Nanobody variants against a Ruminococcus helix-turn-helix protein

The target was a helix-turn-helix domain-containing protein from Ruminococcus, or possibly one domain of it. The binding site comprised a positively charged helical stretch, a second helical stretch, the loop following each, and the C-terminal tail.

Target sequence: MDMSFAYNLKLARKRCGFTQTDMSNKLHIDRTTYTKWETAKSEPSIDNIKRLVKILDISYDYLFSTFDRKEGEKYI

Starting nanobody (VHH), 121 residues: QVQLVESGGGLVQPGGSLRLSCAASGFTLRLFAMNWVRQPPGKGLEWVSGISPRGHITTYADSVEGRFTIIRDNDKKMVYLQMTSLKTEDTAVYYCARYESLSNGSLLRHEGQGTQVTVSS

Folding the sequences together gives this model.
């Protein structure tokens, strides 16, 4: 998984108002396992990617796209 | 510049209905969960309802569940709160809010100026 996926996942979580602990609880996995996905140190399984898009209510296109960070950060 | 503009408030009798609107601009609405919060007279902010980015998940405070419905229209960049069976304790300024978690564990809140709902006979 490239840095774009990890970055997009992190943003989607933050925009829902969730902590990494919230995500690990919703997924029933260790927080450390989840944190590795947001830092591109490991990749989620296909089953976990399906769960991520349901929990965060986002599209697969968003999650796998290249995101222009400049526009997304001007208000944070 | 994030902008949220609430409207549709007013004076209504107990048992009545009211629909609040929230116009969103300056950000990509469909990427964010959205919420309604309210501030009753002389009290702090109280969370009312939330809706996931694409609208598939809705949540409600116990005090409003079954009476209020949160709706979003991402194409029109609108969020709504349909209120029915209104009670005097629903009297408050209602805000449309975007929350975002921060690295330090706190929440960043953006909201509009609010719209007054007064439920009185």
């Amino acid at each position: 998984m490239d840095m774009s996926f990890a970055y997009n996942l992190k943003l989607a979580r933050k925009r829902c108002g969730f902590t990494q602990t919230d995500m690990s609880n919703k997924l029933h996995i260790d927080r450390t396992t989840y944190t590795k996905w947001e830092t591109a140190k490991s990749e989620p399984s296909i089953d976990n990617i399906k769960r991520l898009v349901k929990i965060l209510d986002i599209s697969y296109d968003y999650l796998f796209s290249t995101f222009d960070r400049k526009e997304g950060e001007k208000y944070i | 510049q994030v902008q949220l503009v609430e409207s549709g408030g007013g004076l209504v009798q107990p048992g009545g209905s009211l629909r609040l609107s929230c116009a969103a601009s300056g950000f990509t609405l469909r990427l964010f969960a959205m919420n309604w919060v309210r501030q009753p007279p002389g009290k702090g902010l109280e969370w009312v309802s939330g809706i996931s980015p694409r609208g598939h998940i809705t949540t409600y405070a116990d005090s409003v569940e079954g009476r209020f419905t949160i709706i979003r229209d991402n194409d029109k960049k609108m969020v709504y709160l349909q209120m029915t069976s209104l009670k005097t304790e629903d009297t408050a300024v209602y805000y449309c809010a975007r929350y975002e978690s921060l690295s330090n564990g706190s929440l960043l809140r953006h909201e509009g100026q609010g719209t007054q709902v007064t439920v009185s006979s």

All structures and binding effects described here were predicted by computation, not measured. Residues were numbered sequentially along each chain, without an antibody numbering scheme.

The starting design used all three complementarity-determining regions (CDRs). In CDR1, Leu31 and Phe32 lay against target Arg15, while Ala33 hydrogen-bonded to its backbone. In CDR2, Ser52, Arg54, Gly55 and His56 hydrogen-bonded to target Asp57, and Pro53 rested on target Cys16. CDR3 met target Lys14, Gly17 and Phe18. Each variant was made from the best design so far and compared with it.

With p.Thr28Ile, in CDR1, predicted binding was stronger, and the variant became the best design so far. Threonine had made no consistent contact with the target, and isoleucine only grazed Glu73 in the target's tail. The side chain became larger and more hydrophobic, but so faint a contact did not explain the gain.

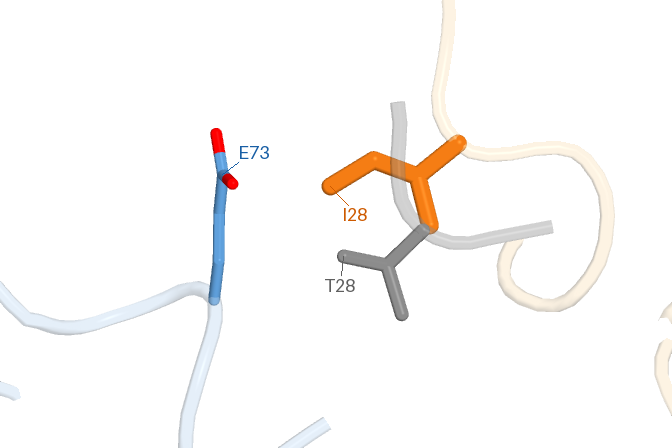
The p.Thr28Ile edit near target Glu73, with the old side chain in gray, the new one in orange and the target in blue. Only one of the repeated predictions is pictured each time, with dashes for its possible hydrogen bonds; the text counts only contacts that most of the models share.

The CDR1 edit p.Phe32Gln was predicted to be very harmful and was not kept. Phenylalanine had lain against target Arg15, whereas the glutamine variant could not be placed reliably on the target. An aromatic ring offers arginine a broad surface and a possible cation–π interaction, which a flexible amide probably could not replace.

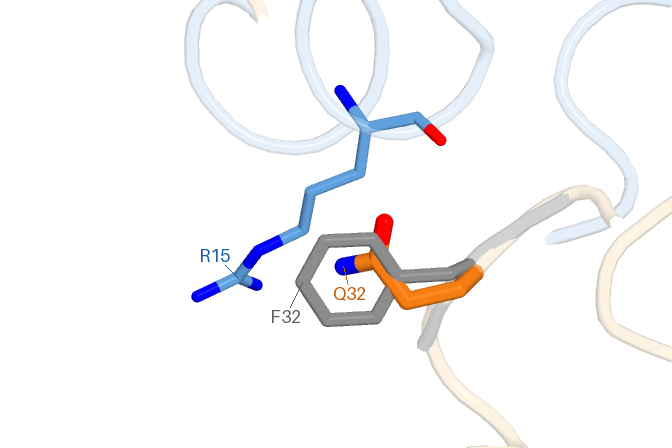
The p.Phe32Gln variant laid onto the earlier design's pose, with target Arg15.

In CDR2, p.Arg54Asn made predicted binding much weaker and was discarded. Arginine had stretched along target Asp57, Ile58 and Ser59, hydrogen-bonding to Asp57 through its backbone and to the Ile58 backbone through its side chain. Asparagine gave no dependable model of the complex, perhaps because it was too short and polar to cover this loop.

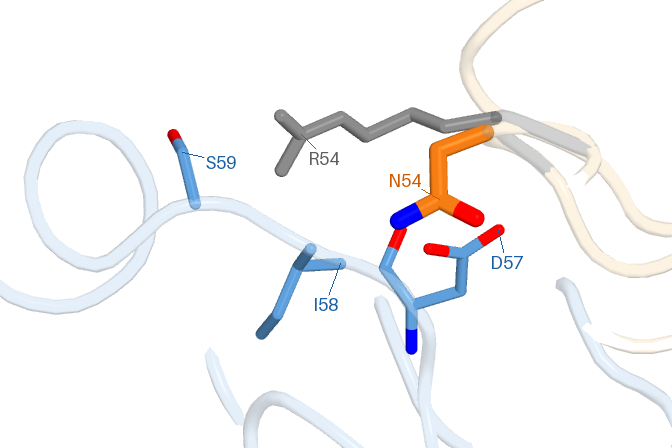
The p.Arg54Asn variant overlaid on the earlier pose, with target Asp57, Ile58 and Ser59.

At the neighboring position, p.Gly55Ile was predicted to be highly harmful, so glycine stayed. Its backbone had hydrogen-bonded to target Asp57, and with isoleucine the binding orientation became uncertain. Glycine permits backbone angles that β-branched residues resist, so the edit may have distorted the CDR2 turn or simply crowded it.

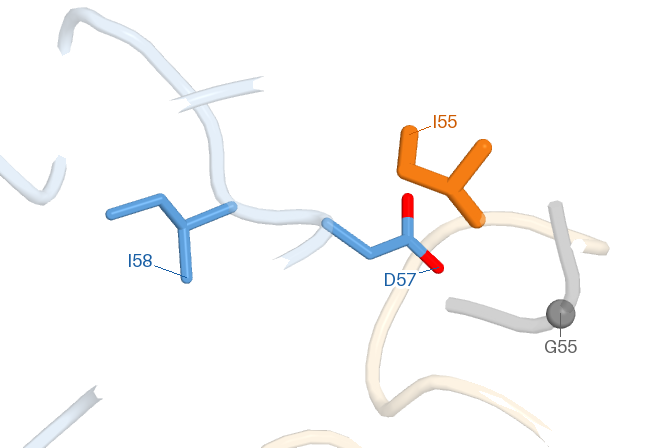
The p.Gly55Ile variant superimposed on the earlier pose, with target Asp57 and Ile58.

Predicted binding was far weaker with p.Arg30Phe, a CDR1 edit that was dropped. Arginine had leaned on Ile76, the target's terminal residue, and no convincing complex emerged with phenylalanine. The contact alone did not explain this, since a ring could also suit isoleucine, but arginine's flexibility or charge may have mattered.

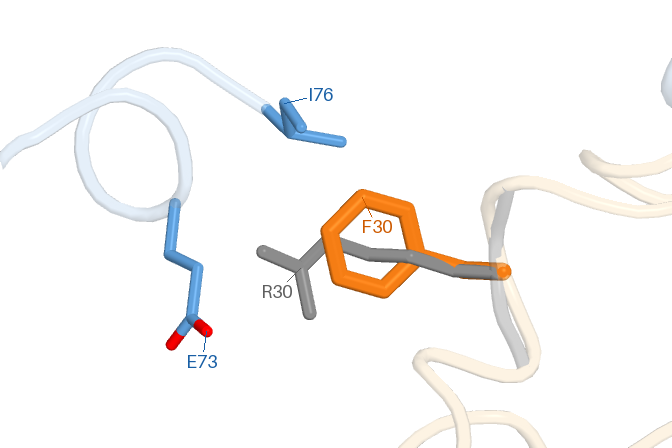
The p.Arg30Phe variant laid onto the earlier pose, with target Glu73 and Ile76.

In CDR3, p.Ser103Asp was predicted to be helpful and was carried forward alongside p.Thr28Ile. Serine had only brushed target Lys14, whereas aspartate formed salt bridges with target Lys10 and Lys14. These lysines lay about a helical turn apart, and placing a negative charge within reach of both was the likely source of the gain.

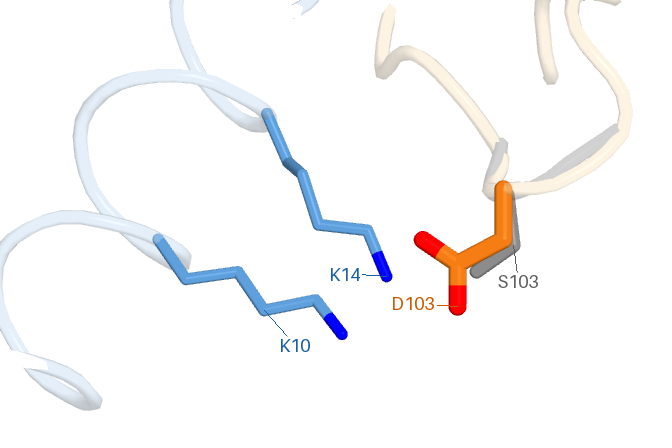
Close-up of p.Ser103Asp with target Lys10 and Lys14.

The nearby edit p.Ser101Pro gave weaker predicted binding and was not retained. Serine had hydrogen-bonded to target Arg13 and the Phe18 backbone, and had paired backbone to backbone with target Lys14. Proline touched target Lys14, Gly17, Phe18 and Thr19, and its backbone made a different hydrogen bond to Lys14, but the original bonds were gone. Contacts also shifted elsewhere, including a new salt bridge from binder Arg54 to target Asp57. Proline's lack of a hydroxyl and a backbone NH probably outweighed such additions.

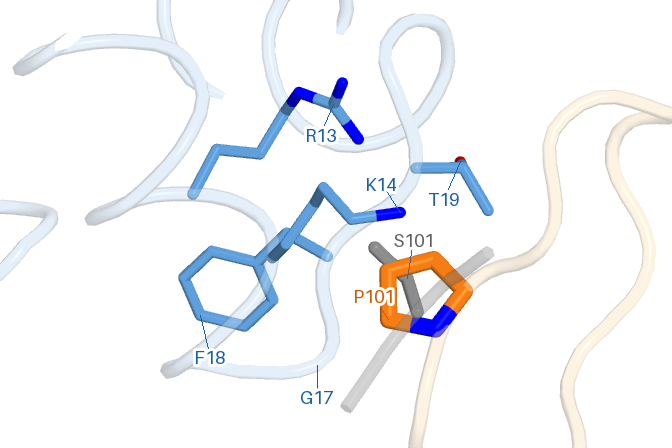
Close-up of p.Ser101Pro with target Arg13, Lys14, Gly17, Phe18 and Thr19.

The variant carrying p.Ala33His, in CDR1, had weaker predicted binding and was set aside. Histidine preserved alanine's backbone hydrogen bond with target Arg15 and its contact with target Cys16. However, binder Arg30 lost a hydrogen bond to the backbone of target Ile76, and binder Leu31 lost its packing there, suggesting that the bulkier side chain shifted the loop's fit.

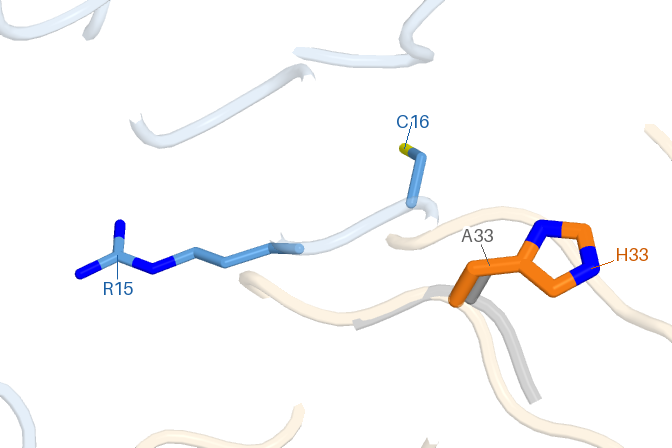
The p.Ala33His edit beside target Arg15 and Cys16.

For p.Pro53Ala, in CDR2, predicted binding was much weaker, and proline was retained. Proline had sat against target Cys16, while alanine gave up that contact and scarcely reached target Asp57. The same CDR1 interactions with target Ile76 were again lost. The proline ring plausibly both filled space at the interface and held CDR2 in shape.

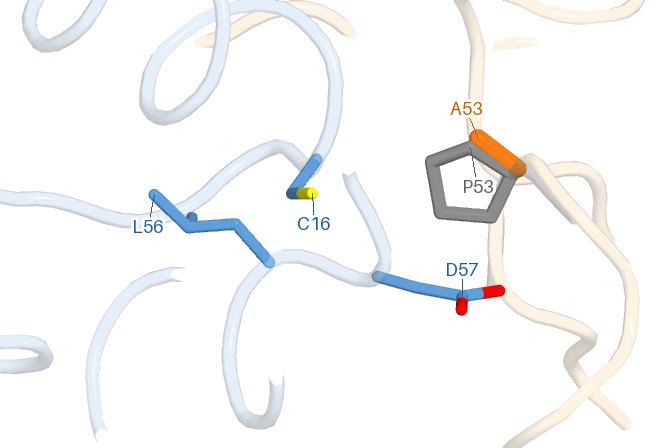
Close-up of p.Pro53Ala with target Cys16, Leu56 and Asp57.

In CDR1, p.Phe32Trp made predicted binding stronger and joined the best design so far. Like phenylalanine, tryptophan lay against target Arg15. Binder Ser101 gained packing and a further hydrogen bond with target Lys14, although the Arg30 hydrogen bond and Leu31 packing from the binder to target Ile76 disappeared. Together with the glutamine variant, this suggested that Arg15 favored a broad aromatic face. It also made those Ile76 interactions a doubtful explanation for the preceding two outcomes.

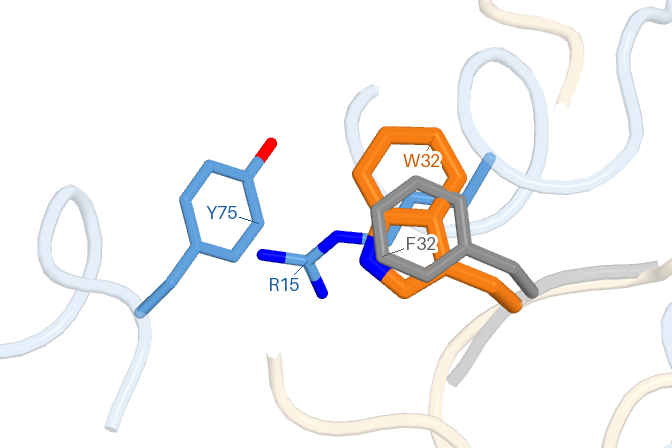
The p.Phe32Trp edit beside target Arg15 and Tyr75.

Next to that tryptophan, p.Ala33Asp was predicted to be severely harmful and was rejected. Alanine had bonded to the backbone of target Arg15 and touched target Cys16, but the aspartate variant had no trustworthy placement. As histidine had also been unfavorable, this close approach seemed to suit a small nonpolar residue, and burying a charge may have added to the cost.

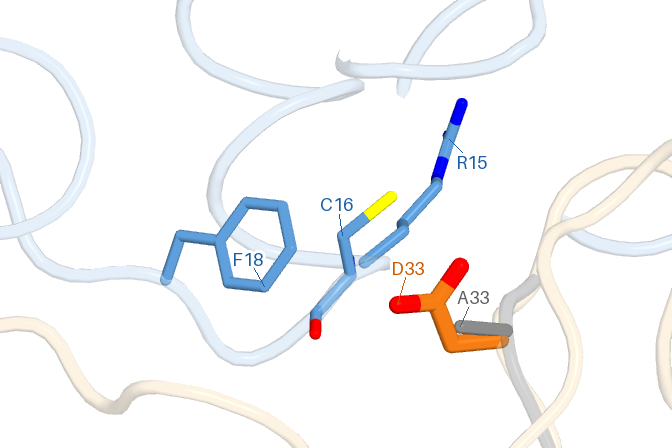
The p.Ala33Asp variant overlaid on the earlier pose, with target Arg15, Cys16 and Phe18.

Near the start of CDR1, p.Phe27Ile led to weaker predicted binding and was left out. Phenylalanine had made only glancing contact with target Ile76, and isoleucine had no persistent partner. Binder Leu31 and Tyr99 gained contacts, but binder Glu100 lost its packing on target Lys14, and binder Ser101 lost its hydrogen bonds to that lysine. The ring may therefore have acted indirectly, by supporting the arrangement of the loops.

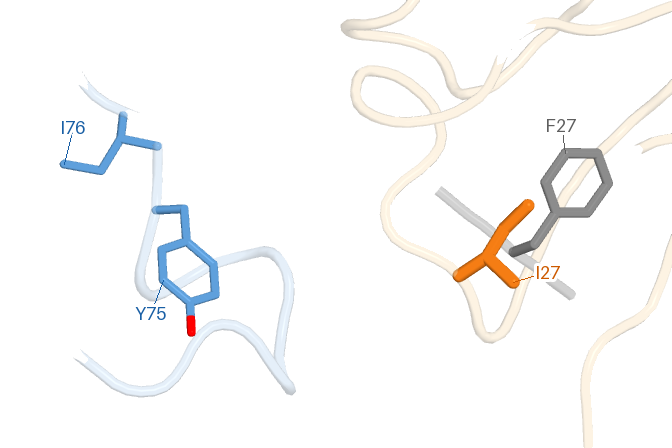
Close-up of p.Phe27Ile with target Tyr75 and Ile76.

The reversion p.Ile28Thr left predicted binding about the same, and isoleucine stayed. In the best design so far, Ile28 rested on target Tyr75 and Ile76. Threonine merely skimmed target Glu71 and Glu73, while binder Leu31 picked up contact with Glu71. The earlier advantage of isoleucine thus did not reappear and may have depended on the surrounding sequence.

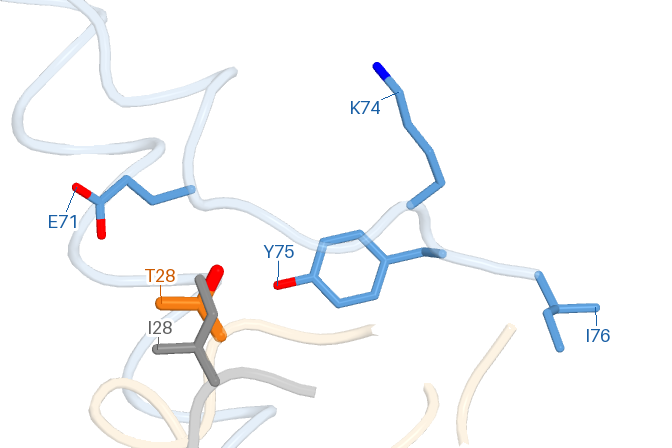
The p.Ile28Thr edit with target Glu71, Lys74, Tyr75 and Ile76.

Shortening the same side chain with p.Ile28Ala was predicted to be harmless, but brought no gain and was not adopted. Alanine gave up the packing on target Tyr75 and Ile76 without forming any lasting replacement. Contact between this position and the target's tail apparently contributed little.

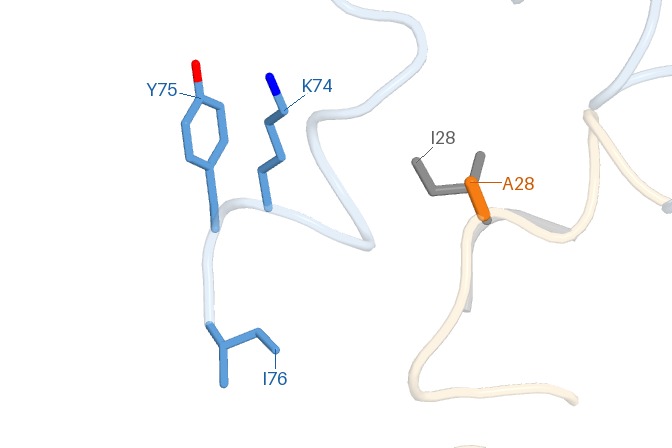
Close-up of p.Ile28Ala with target Lys74, Tyr75 and Ile76.

Predicted binding was essentially unchanged by p.Tyr99Phe, in CDR3, and tyrosine was kept. Both rings made only marginal contact with target Lys14, Arg15 and Gly17, although binder Ser101 lost its packing on Lys14 in the variant. The tyrosine hydroxyl appeared dispensable, consistent with its having no hydrogen bond to the target.

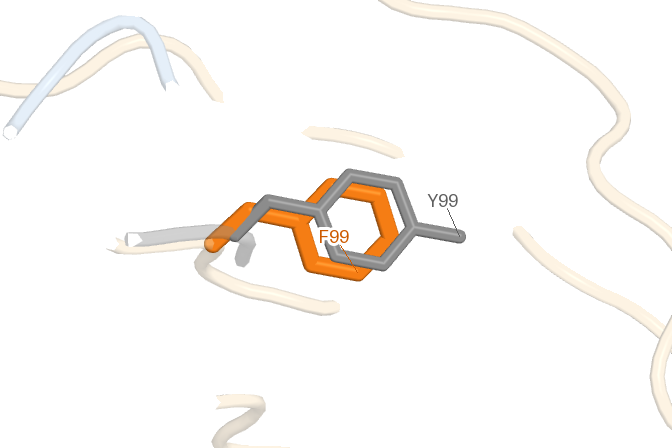
Close-up of p.Tyr99Phe in the binder.

At the base of CDR3, p.Arg98Lys was predicted to be harmful and was not carried forward. Neither residue had a stable contact with the target, so the interface did not explain the result. Because lysine preserved the charge, arginine's shape or hydrogen-bonding capacity may have mattered within the nanobody itself.

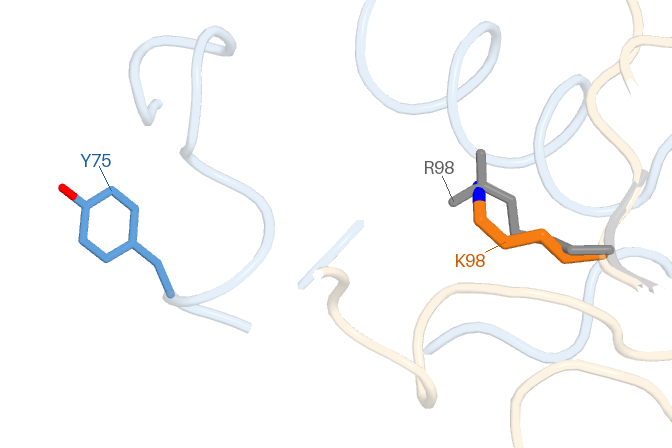
The p.Arg98Lys edit shown with target Tyr75.

The CDR2 edit p.Ile57Arg produced far weaker predicted binding and was discarded. Binder Ile57 had made a hydrophobic contact with target Ile55, and the arginine variant yielded no reliable bound arrangement. A long, charged side chain probably suited that spot poorly, and nearby target Arg51 and Lys54 may have repelled it.

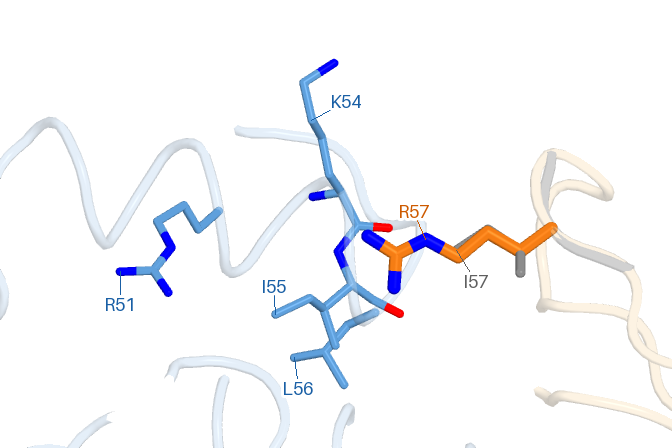
The p.Ile57Arg variant laid onto the earlier pose, with target Arg51, Lys54, Ile55 and Leu56.

In CDR3, p.Ser101Thr was predicted to be neutral, so serine remained. Threonine kept the backbone pairing with target Lys14 and the hydrogen bond to the target Phe18 backbone. It traded serine's other Lys14 contacts for a bond to the target Gly17 backbone and packing on target Thr19. Unlike proline, it preserved both the hydroxyl and the backbone NH, which likely explained the tolerance.

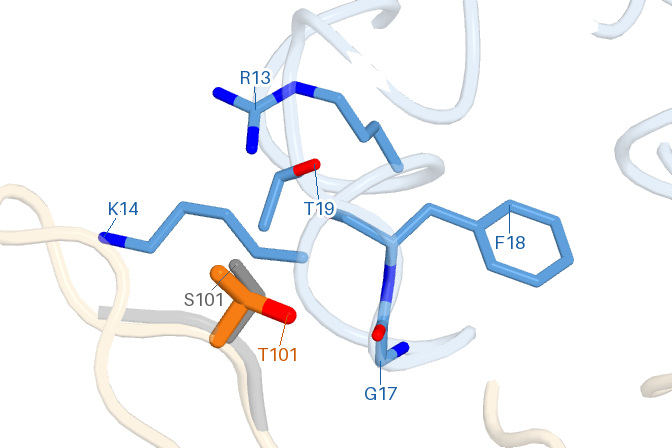
Close-up of p.Ser101Thr with target Arg13, Lys14, Gly17, Phe18 and Thr19.

With p.Arg54Met, in CDR2, predicted binding was comparable, and arginine was retained. Methionine kept the backbone hydrogen bond to target Asp57 and the packing on target Asp57 and Ile58, but lost the Ile58 hydrogen bond and the contact with target Ser59. Binder Leu31 gained contact with target Tyr62. Set beside the asparagine variant, this suggested that a long side chain able to lie along the loop mattered more than positive charge.

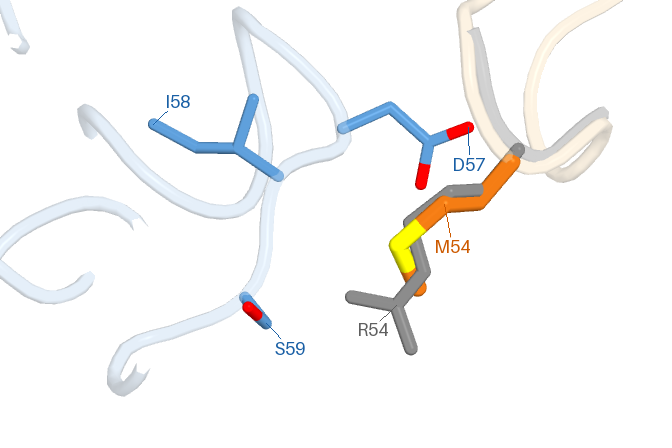
The p.Arg54Met edit beside target Asp57, Ile58 and Ser59.

The best design overall carried p.Thr28Ile + p.Phe32Trp + p.Ser103Asp. Its predicted binding was much stronger than that of the starting design, and its interface was modelled with confidence.

Final sequence: QVQLVESGGGLVQPGGSLRLSCAASGFILRLWAMNWVRQPPGKGLEWVSGISPRGHITTYADSVEGRFTIIRDNDKKMVYLQMTSLKTEDTAVYYCARYESLDNGSLLRHEGQGTQVTVSS

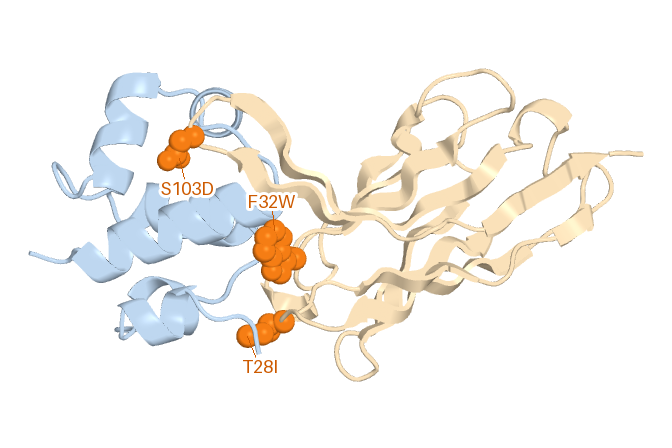
The whole final complex, with the target in pale blue, the binder in pale orange and the side chains that differ from the start as orange spheres.

Overall, the predictions favored a binder that engaged both the target's basic helix and its Asp57 loop. At the helix, they favored a large aromatic residue at binder position 32 against target Arg15, a small alanine at 33 beside target Cys16, and an aspartate at 103 facing target Lys10 and Lys14. Serine or threonine suited binder position 101, where both backbone and hydroxyl bonded to the target. In CDR2, they favored Pro53, a long side chain such as arginine or methionine at 54, Gly55 and hydrophobic Ile57. Binder Ser52 and His56 also bonded to target Asp57 but were not varied. Binder position 28 tolerated smaller residues once the other edits were present, and position 99 accepted either ring tried.

The predictions argued against a polar amide at binder position 32, bulk or charge at 33, a short polar residue at 54, a positive charge at 57 and proline at 101. They also favored preserving the proline and glycine of the CDR2 turn, along with binder Phe27, Arg30 and Arg98, whose replacement weakened predicted binding despite their limited or absent contact with the target.